The target is a type II toxin-antitoxin system RelE/ParE family toxin.

Target sequence: MDLNYRILYTDSAIDDLDKILSYLSGYKNPFILIKLKHDIDENLERIRLHPKSHPVILKRHQYEYRKLIICHYIFVYFVDSANKEITIFRIFHELEDYQNRLGTTNDY

Starting antibody Fv, numbered sequentially along each chain: VH: QVQLVQSGAEVKKPGASVKVSCKASGYTSTDHSYHWVRQAPGQGLEWMGRISSKGGITKYAPRLQDRVTMTRDTSTSTVYMELSSLRSEDTAVYYCARSDTRGLLYWGQGTTVTVSS VL: DVVMTQSPLSLPVTLGQPASISCKSSQSPLSSFYEPSLNWFQQRPGQSPRRLIYWESDRASGVPDRFSGSGSGTDFTLKISRVEAEDVGVYYCMQTPNGLLTFGQGTRLEIK

This is the structural model for those sequences.
């Protein structure tokens, strides 16, 4: 059994990613998507090995939400050590007010 | 335990609309979505769309997006699915289901909607 | 569009014998950026669906160990090591390959 964590995306994070990919695919430069894919893979592999290596930006319920910067995007994730899962909760552009948006999108 | 209890069976005429409710009992602390899945008689499962648990962000199946609306009342922990311009092929059992990050975990009991002239 | 294809669609099985159901998914652009969970559901006659398997091979809580899932990429299999009478029903695979949930057509398991 691999001791590395599985990477999961919430429905909201999938929607965030789909919006980003749709936006970027409108450019005539194929290297934009290739670079993003490479940087995502590299960074996700690092957090699979070291899940708690990035700073906590929000504590809510039983989870510590952590910030991972990939290119111009902020991946907000949390770790479930019992299940060996890393969940990408949301993906924001670096210029967004992501802390305010995080505060308004979750159930208590 | 989370339980999803849906509104009762409905009989509608072609061209009408139907609004099915799904009330959640129990509480969870994670972001999740409520999904609607329908099943025509003798047929398989068809995903209709989802609505986030808070904020009301929706995503609909492309074939239904012009006719389906999903809403939520957070004060009663109830989600709604409304399907307009009903046709006979919309006759189905309509399920609500709540996701976790691994897929669809909790399912309602189903609501039969019959569309006949 | 992403399509989930199950085979067989009808599966008569002798009580106590093994059963195997195949599910194949088409690929999507988003599949290169994340690995969506492949679920298996059981729908007994007259009941709502119930989750059996997630992450291709992990059994949901309360699911007997005679159910097992396997596969990766686009090819997945659900196996029942010894079919019991209570296993009669329709089995569906499901995946989220582009942010949209897609079900297979279903496999009807019956005791012959």
């Amino acid at each position: 059994m691999d001791l590395n964590y599985r990477i999961l995306y919430t429905d909201s994070a999938i929607d965030d990613l789909d919006k980003i990919l749709s936006y970027l695919s409108g450019y005539k430069n194929p290297f934009i998507l290739i670079k993003l894919k490479h940087d995502i893979d590299e960074n996700l592999e690092r957090i699979r090995l070291h899940p708690k290596s990035h700073p906590v930006i929000l504590k809510r319920h039983q989870y510590e939400y952590r910030k991972l910067i990939i290119c111009h995007y902020i991946f907000v994730y949390f770790v479930d050590s019992a299940n060996k899962e890393i969940t990408i909760f949301r993906i924001f552009h670096e210029l967004e007010d992501y802390q305010n948006r995080l505060g308004t999108t979750n159930d208590y | 335990q989370v339980q999803l209890v849906q509104s009762g069976a409905e009989v509608k005429k072609p061209g009408a609309s139907v609004k099915v409710s799904c009330k959640a009992s129990g509480y969870t602390s994670t972001d999740h979505s409520y999904h609607w899945v329908r099943q025509a008689p003798g047929q398989g499962l068809e995903w209709m769309g989802r609505i986030s648990s808070k904020g009301g962000i929706t995503k609909y199946a492309p074939r239904l997006q012009d006719r389906v609306t999903m809403t939520r009342d957070t004060s009663t922990s109830t989600v709604y699915m409304e399907l307009s311009s009903l046709r006979s092929e919309d006759t189905a059992v309509y399920y609500c289901a709540r996701s976790d990050t691994r897929g669809l975990l909790y399912w309602g009991q189903g609501t039969t909607v019959t569309v006949s002239s | 569009d992403v399509v989930m294809t199950q085979s067989p669609l009808s599966l008569p099985v002798t009580l106590g014998q093994p059963a195997s159901i195949s599910c194949k998914s088409s690929q999507s652009p988003l599949s290169s950026f994340y690995e969506p969970s492949l679920n298996w559901f059981q729908q007994r006659p007259g009941q709502s669906p119930r989750r059996l398997i997630y992450w291709e091979s992990d059994r949901a809580s309360g699911v007997p160990d005679r159910f097992s899932g396997s596969g990766s990429g686009t090819d997945f299999t659900l196996k029942i090591s010894r079919v019991e009478a209570e296993d009669v029903g329709v089995y569906y695979c499901m995946q989220t390959p582009n942010g949209l949930l897609t079900f297979g057509q279903g496999t009807r398991l019956e005791i012959k």

Every structure and binding outcome here was predicted, not measured.

## Trial 1: Heavy 102, light 34

The edits were R to Y at heavy position 102 in CDR-H3 and Y to E at light 34 in CDR-L1. The arginine had formed a salt bridge with target E85, and the tyrosine had rested against target Y9 and I14. Computed binding went down, so the start remained the current lead. No reliable pose emerged, though a carboxylate would plausibly suit that nonpolar patch poorly.

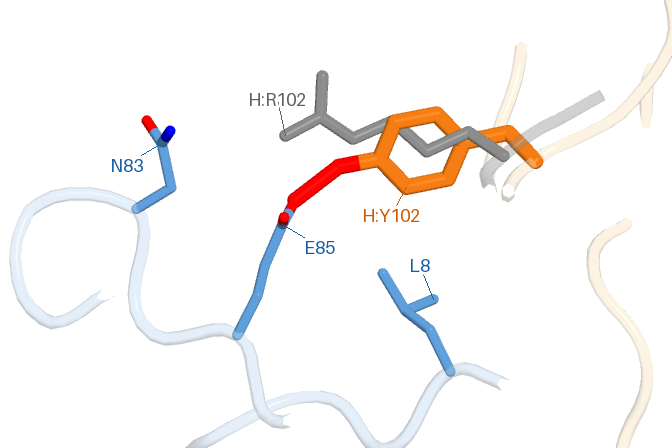
R to Y at heavy 102 near target L8, N83 and E85, with the old side chain gray, the new one orange and target residues blue. The close-ups each come from a single predicted structure, whose polar contacts are dashed; the description keeps to bonds found in a majority of the models.

## Trial 2: Heavy 29 and 54, light 34

This trial combined S to F at heavy 29 (CDR-H1), K to R at heavy 54 (CDR-H2) and Y to G at light 34. The old residues had touched target H61, T105 through D107, and Y9 and I14, respectively. The variant ranked lower and could not be placed confidently. Losing the tyrosine ring was one possible cause.

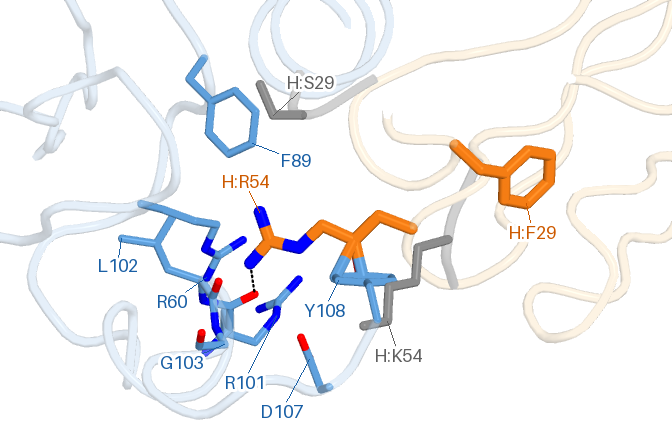
K to R at heavy 54 and S to F at heavy 29, with target R60, F89, D107 and Y108.

## Trial 3: Heavy 29 and 33, light 30

Next came S to A at heavy 29, S to F at heavy 33 and L to F at light 30. Heavy S29 had touched target H61, heavy S33 had hydrogen-bonded to target D11, and the leucine had met target L17 and L21. Computed binding fell. The pose was uncertain, but phenylalanine cannot replace a hydroxyl's hydrogen bond and may have crowded the aspartate.

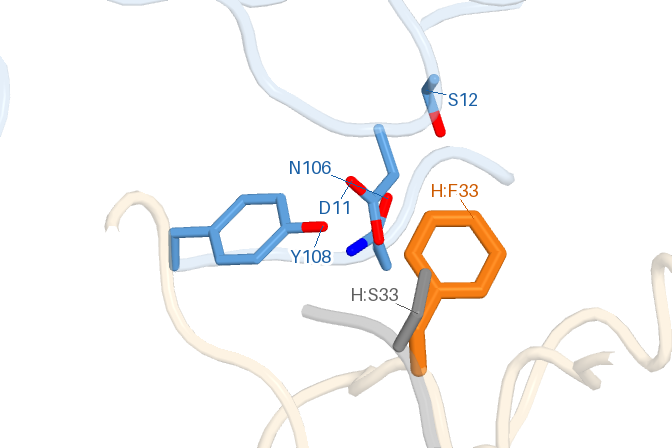
S to F at heavy 33, with target D11, S12, N106 and Y108.

## Trial 4: Heavy 29, 53 and 101

The heavy chain received S to F at 29, S to P at 53 and T to V at 101. In that order, the old residues had touched target H61, hydrogen-bonded to target D107 and leaned on target L8. This design ranked higher and became the current lead.

Heavy V101 reached target L8, T10 and Y108, while heavy P53 grazed target N106 and heavy F29 found no lasting partner. Light W55 also gained contact with target E85. Broader packing by the valine may have helped, but so might loop reshaping by the other edits.

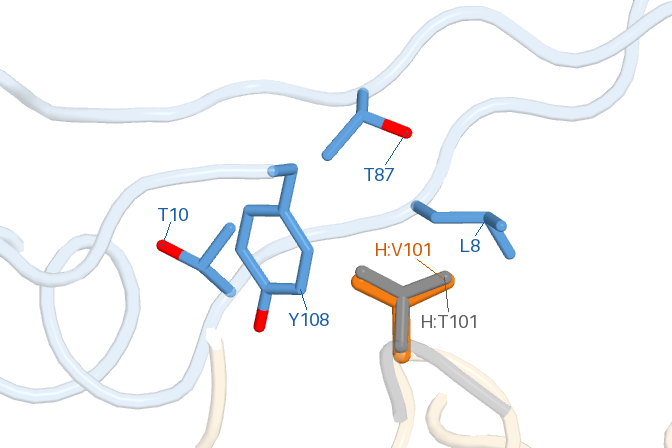
T to V at heavy 101, with target L8, T10, T87 and Y108.

## Trial 5: Heavy 31, light 32 and 33

The edits were D to E at heavy 31, S to Y at light 32 and F to D at light 33. The aspartate had sat against like-charged target D107, and the serine backbone had hydrogen-bonded to target K37. The phenylalanine had nestled among target L17, L21, L36, K37 and I40. Computed binding dropped sharply. There was no dependable pose, but putting a charge into that largely hydrophobic helical surface was the likeliest cost.

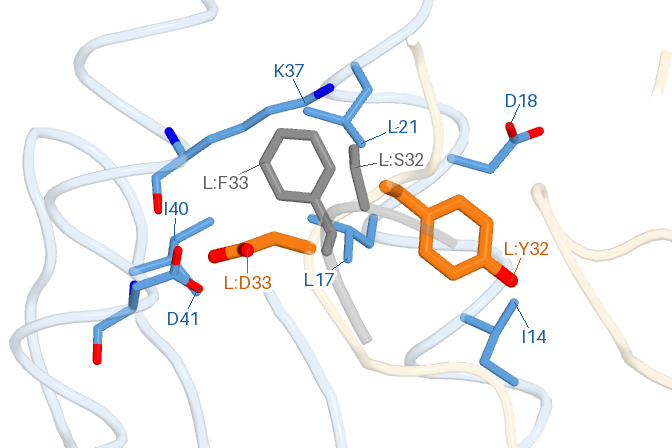
F to D at light 33 and S to Y at light 32, with target L17, L21, K37 and I40.

## Trial 6: Heavy 99 and 102

Both edits lay in CDR-H3: S to K at heavy 99 and R to Y at heavy 102. The serine had only brushed target D11 in the current lead, while the arginine had paired with target E85. Computed binding went up, and both edits were carried forward.

The lysine formed a salt bridge with target D11. The tyrosine hydrogen-bonded to target E85 and lay against target L8, although light W55 lost its contact with that glutamate. Either the new charge pair or the added packing could explain the gain. The same tyrosine appeared in trial 1, which made light E34 the stronger suspect there.

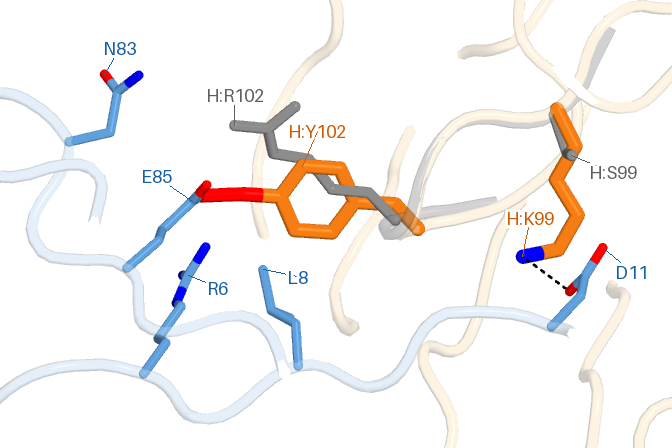
R to Y at heavy 102 and S to K at heavy 99, with target R6, L8, D11 and E85.

## Trial 7: Heavy 102, light 30 and 58

Y to G at heavy 102 came with L to F at light 30 and D to L at light 58 (CDR-L2). The tyrosine had engaged target L8 and E85, the leucine target L17, D18 and L21, and the aspartate target R6. The variant ranked far lower. Glycine held no contact, light F30 missed target L17, and light L58 could not keep the salt bridge to target R6. These losses probably added up.

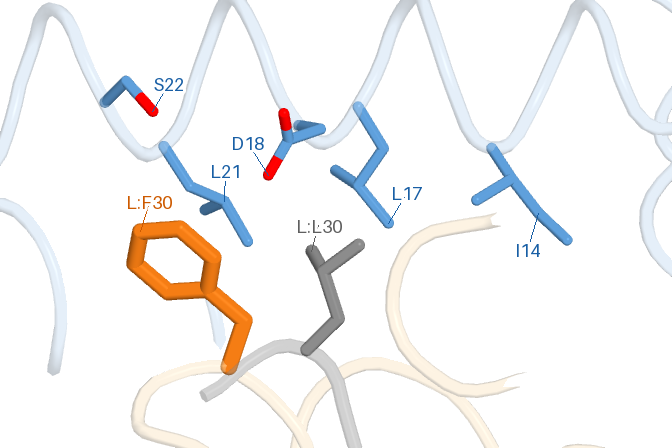
L to F at light 30, with target L17, D18 and L21.

## Trial 8: Heavy 55, light 32 and 33

Here the edits were G to L at heavy 55, S to D at light 32 and F to L at light 33. The glycine had skimmed target T104, the serine backbone had bonded to target K37, and the ring had covered target L21, L36, K37 and I40. Computed binding went down steeply, with no trustworthy pose. Leucine may have underfilled the ring's site, though replacing glycine could also have strained CDR-H2.

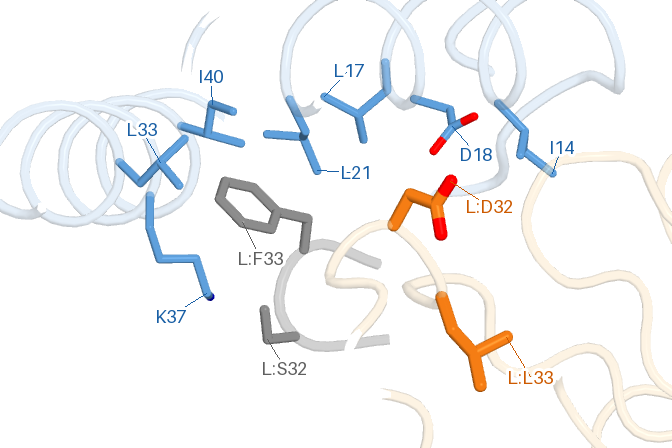
F to L at light 33 and S to D at light 32, overlaid on the earlier pose with target L21, K37 and I40.

## Trial 9: Heavy 52, light 34 and 58

This variant carried S to I at heavy 52, Y to F at light 34 and D to I at light 58. Their respective target partners had been N106, the Y9 and I14 patch, and R6. It ranked about level, and the current lead stayed.

Light F34 kept the patch and added target L17, suggesting that the hydroxyl was dispensable. Heavy I52 met target D11. Salt bridges from light 58 to target R6 and heavy K59 to target D15 disappeared, perhaps offset by a new one between light E35 and target R48.

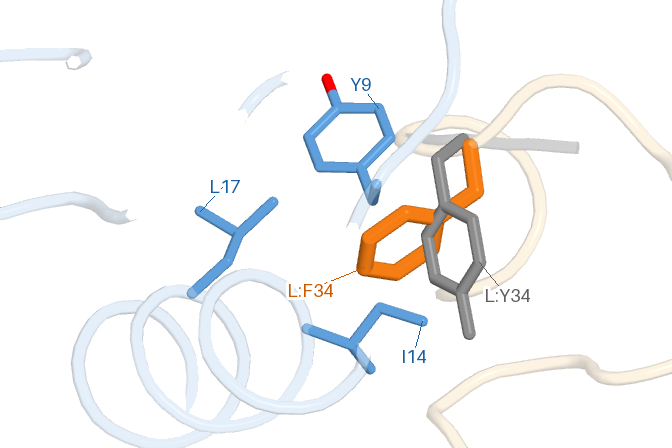
Y to F at light 34, with target Y9, I14 and L17.

## Trial 10: Heavy 55 and 99, light 34

G to L at heavy 55 was joined by K to S at heavy 99 and Y to G at light 34. The glycine had grazed target T104, the lysine had paired with target D11, and the tyrosine had covered target Y9 and I14. The design ranked much lower. Without a credible pose, the missing ring and charge were only plausible explanations.

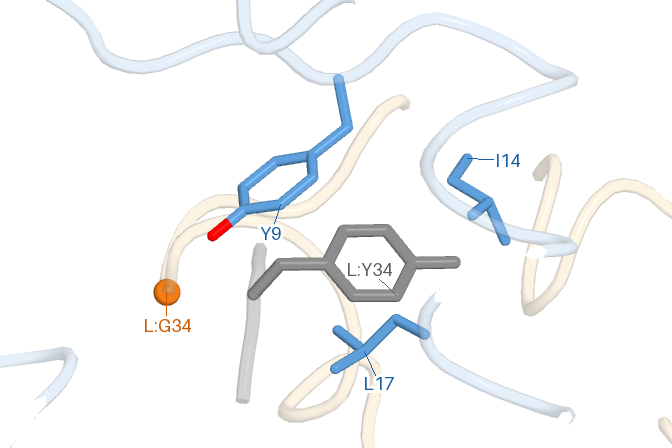
Y to G at light 34, overlaid on the earlier pose with target Y9, I14 and L17.

## Trial 11: Heavy 31 and 102, light 33

The edits were D to Y at heavy 31, Y to E at heavy 102 and F to W at light 33. The aspartate had contacted target H61, D107 and Y108, the tyrosine target L8 and E85, and the phenylalanine the helical surface around target L36. Computed binding fell a long way.

Light W33 kept its site and heavy Y31 met target H61 and Y63. Heavy E102 hydrogen-bonded to target N83 but sat near target D80 and E85, and heavy V101 lost its packing. Repulsion between the acids may have displaced CDR-H3.

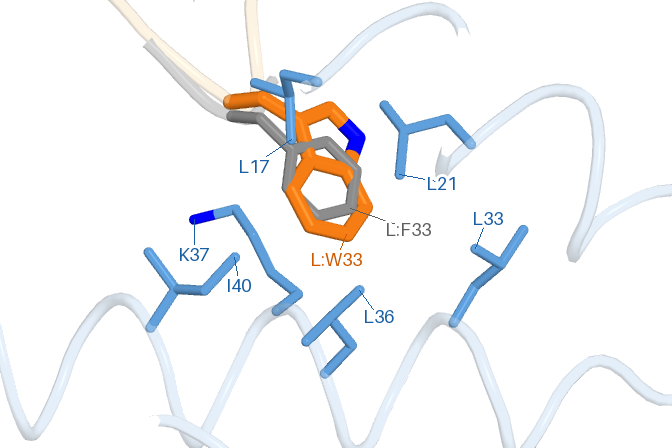
F to W at light 33, with target L17, L21, L33, L36, K37 and I40.

## Trial 12: Heavy 54, light 96 and 98

K to R at heavy 54 accompanied T to V at light 96 and N to W at light 98. The lysine had lain near like-charged target R60, and both CDR-L3 residues had brushed target I14. This variant ranked lower.

The tryptophan reached target I14, L17 and D18, while the other new residues had no stable partners. The pose shifted, and light L30 lost target L17 and D18, suggesting that the bulky ring competed for an occupied surface.

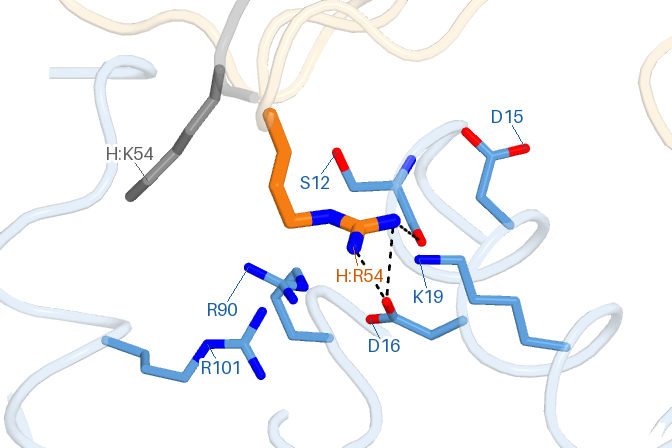
K to R at heavy 54, with the old binder overlaid on the new pose and target D15, D16, K19 and R90 drawn.

## Trial 13: Heavy 54 and 101, light 98

K to R at heavy 54 now came with V to T at heavy 101 and N to S at light 98. The lysine had neighbored target R60, the valine had touched target L8 and Y108, and the asparagine had skimmed target I14. Computed binding rose, making this the current lead.

Though still near target R60, the arginine met target T104 and made hydrogen bonds with target T105 and N106. The other edited positions kept their contacts, so anchoring this loop was a plausible, unisolated cause. Packing also grew at target R6, Y9 and L17, while heavy K99 lost its salt bridge.

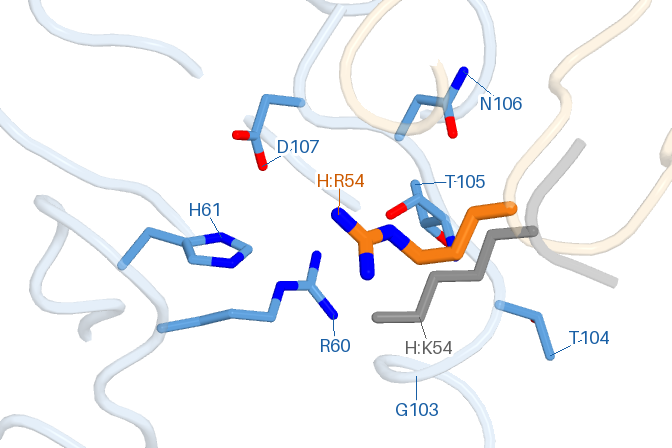
K to R at heavy 54, with target R60, T104, T105 and N106.

## Trial 14: Heavy 59, light 29

The edits were K to T at heavy 59 and P to I at light 29. The lysine had formed a salt bridge with target D15, and the proline had lightly touched target L21. The result ranked far lower.

In a shifted pose, the threonine grazed target D18, the isoleucine met target K37, and heavy R54 let go of target T104 and T105. Losing the charge or the proline's rigidity probably outweighed the restored salt bridge at heavy K99.

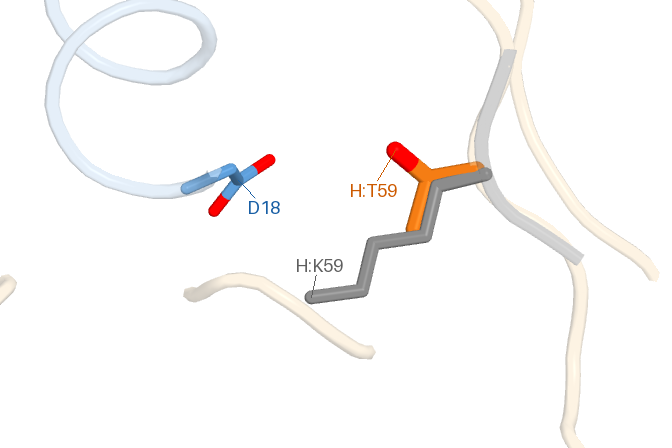
K to T at heavy 59 beside target D18, with the old binder overlaid on the new pose.

## Trial 15: Heavy 59, light 55 and 58

This trial made K to H at heavy 59, W to I at light 55 and D to W at light 58. The lysine had paired with target D15, the tryptophan had covered target R6 and L8, and the aspartate had paired with that arginine. Computed binding went down markedly.

Histidine hydrogen-bonded to target D15, isoleucine touched only target R6, and light W58 found no consistent partner. Heavy R50 lost its salt bridge to target D11 as heavy K99 regained one. Weaker charge pairing and thinner strand coverage were the likely costs.

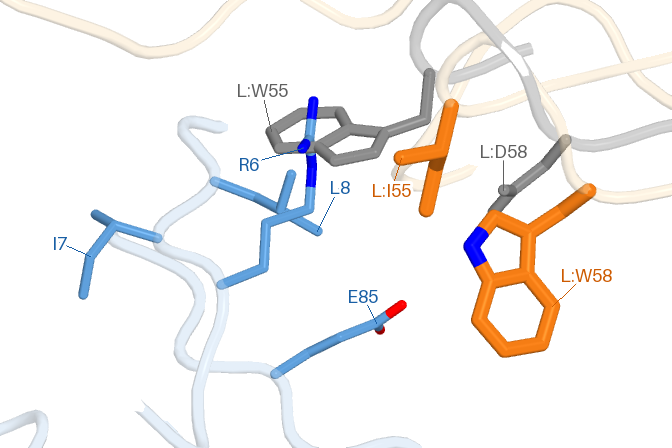
W to I at light 55 and D to W at light 58, with target R6, I7, L8 and E85.

## What the predictions favor

The best design came from trial 13 and ranked far higher than the start. It differed by heavy F29, P53, R54, K99 and Y102, and light S98.

Final sequence: VH: QVQLVQSGAEVKKPGASVKVSCKASGYTFTDHSYHWVRQAPGQGLEWMGRISPRGGITKYAPRLQDRVTMTRDTSTSTVYMELSSLRSEDTAVYYCARKDTYGLLYWGQGTTVTVSS VL: DVVMTQSPLSLPVTLGQPASISCKSSQSPLSSFYEPSLNWFQQRPGQSPRRLIYWESDRASGVPDRFSGSGSGTDFTLKISRVEAEDVGVYYCMQTPSGLLTFGQGTRLEIK

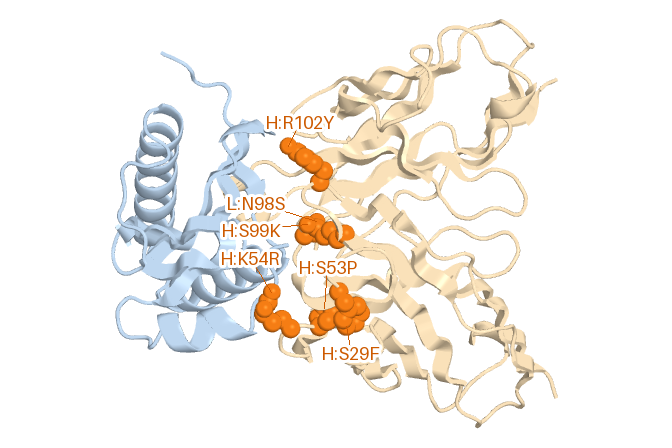
The final complex, with the target pale blue, the binder pale orange and side chains that differ from the start as orange spheres.

Because edits came in groups, individual preferences remain inferences. On the light chain, the predictions favor aromatic rings at 33 and 34 and leucine at 30, covering target Y9 and the hydrophobic helical face. They also favor tryptophan at 55 over target R6 and L8, with aspartate at 58 pairing with that arginine.

On the heavy chain, they favor hydrogen-bonding S33 and H35 and basic R50, K59 and K99 around target D11 and D15. Tyrosine at 102 suits the mixed surface of target R6, L8 and E85, threonine or valine fits at 101, and arginine at 54 can reach the target's C-terminal segment.

They disfavor acids at light 33, light 34 or heavy 102, glycine in place of interface rings, bulk at heavy 33 or light 98, and removing salt bridges without compensation.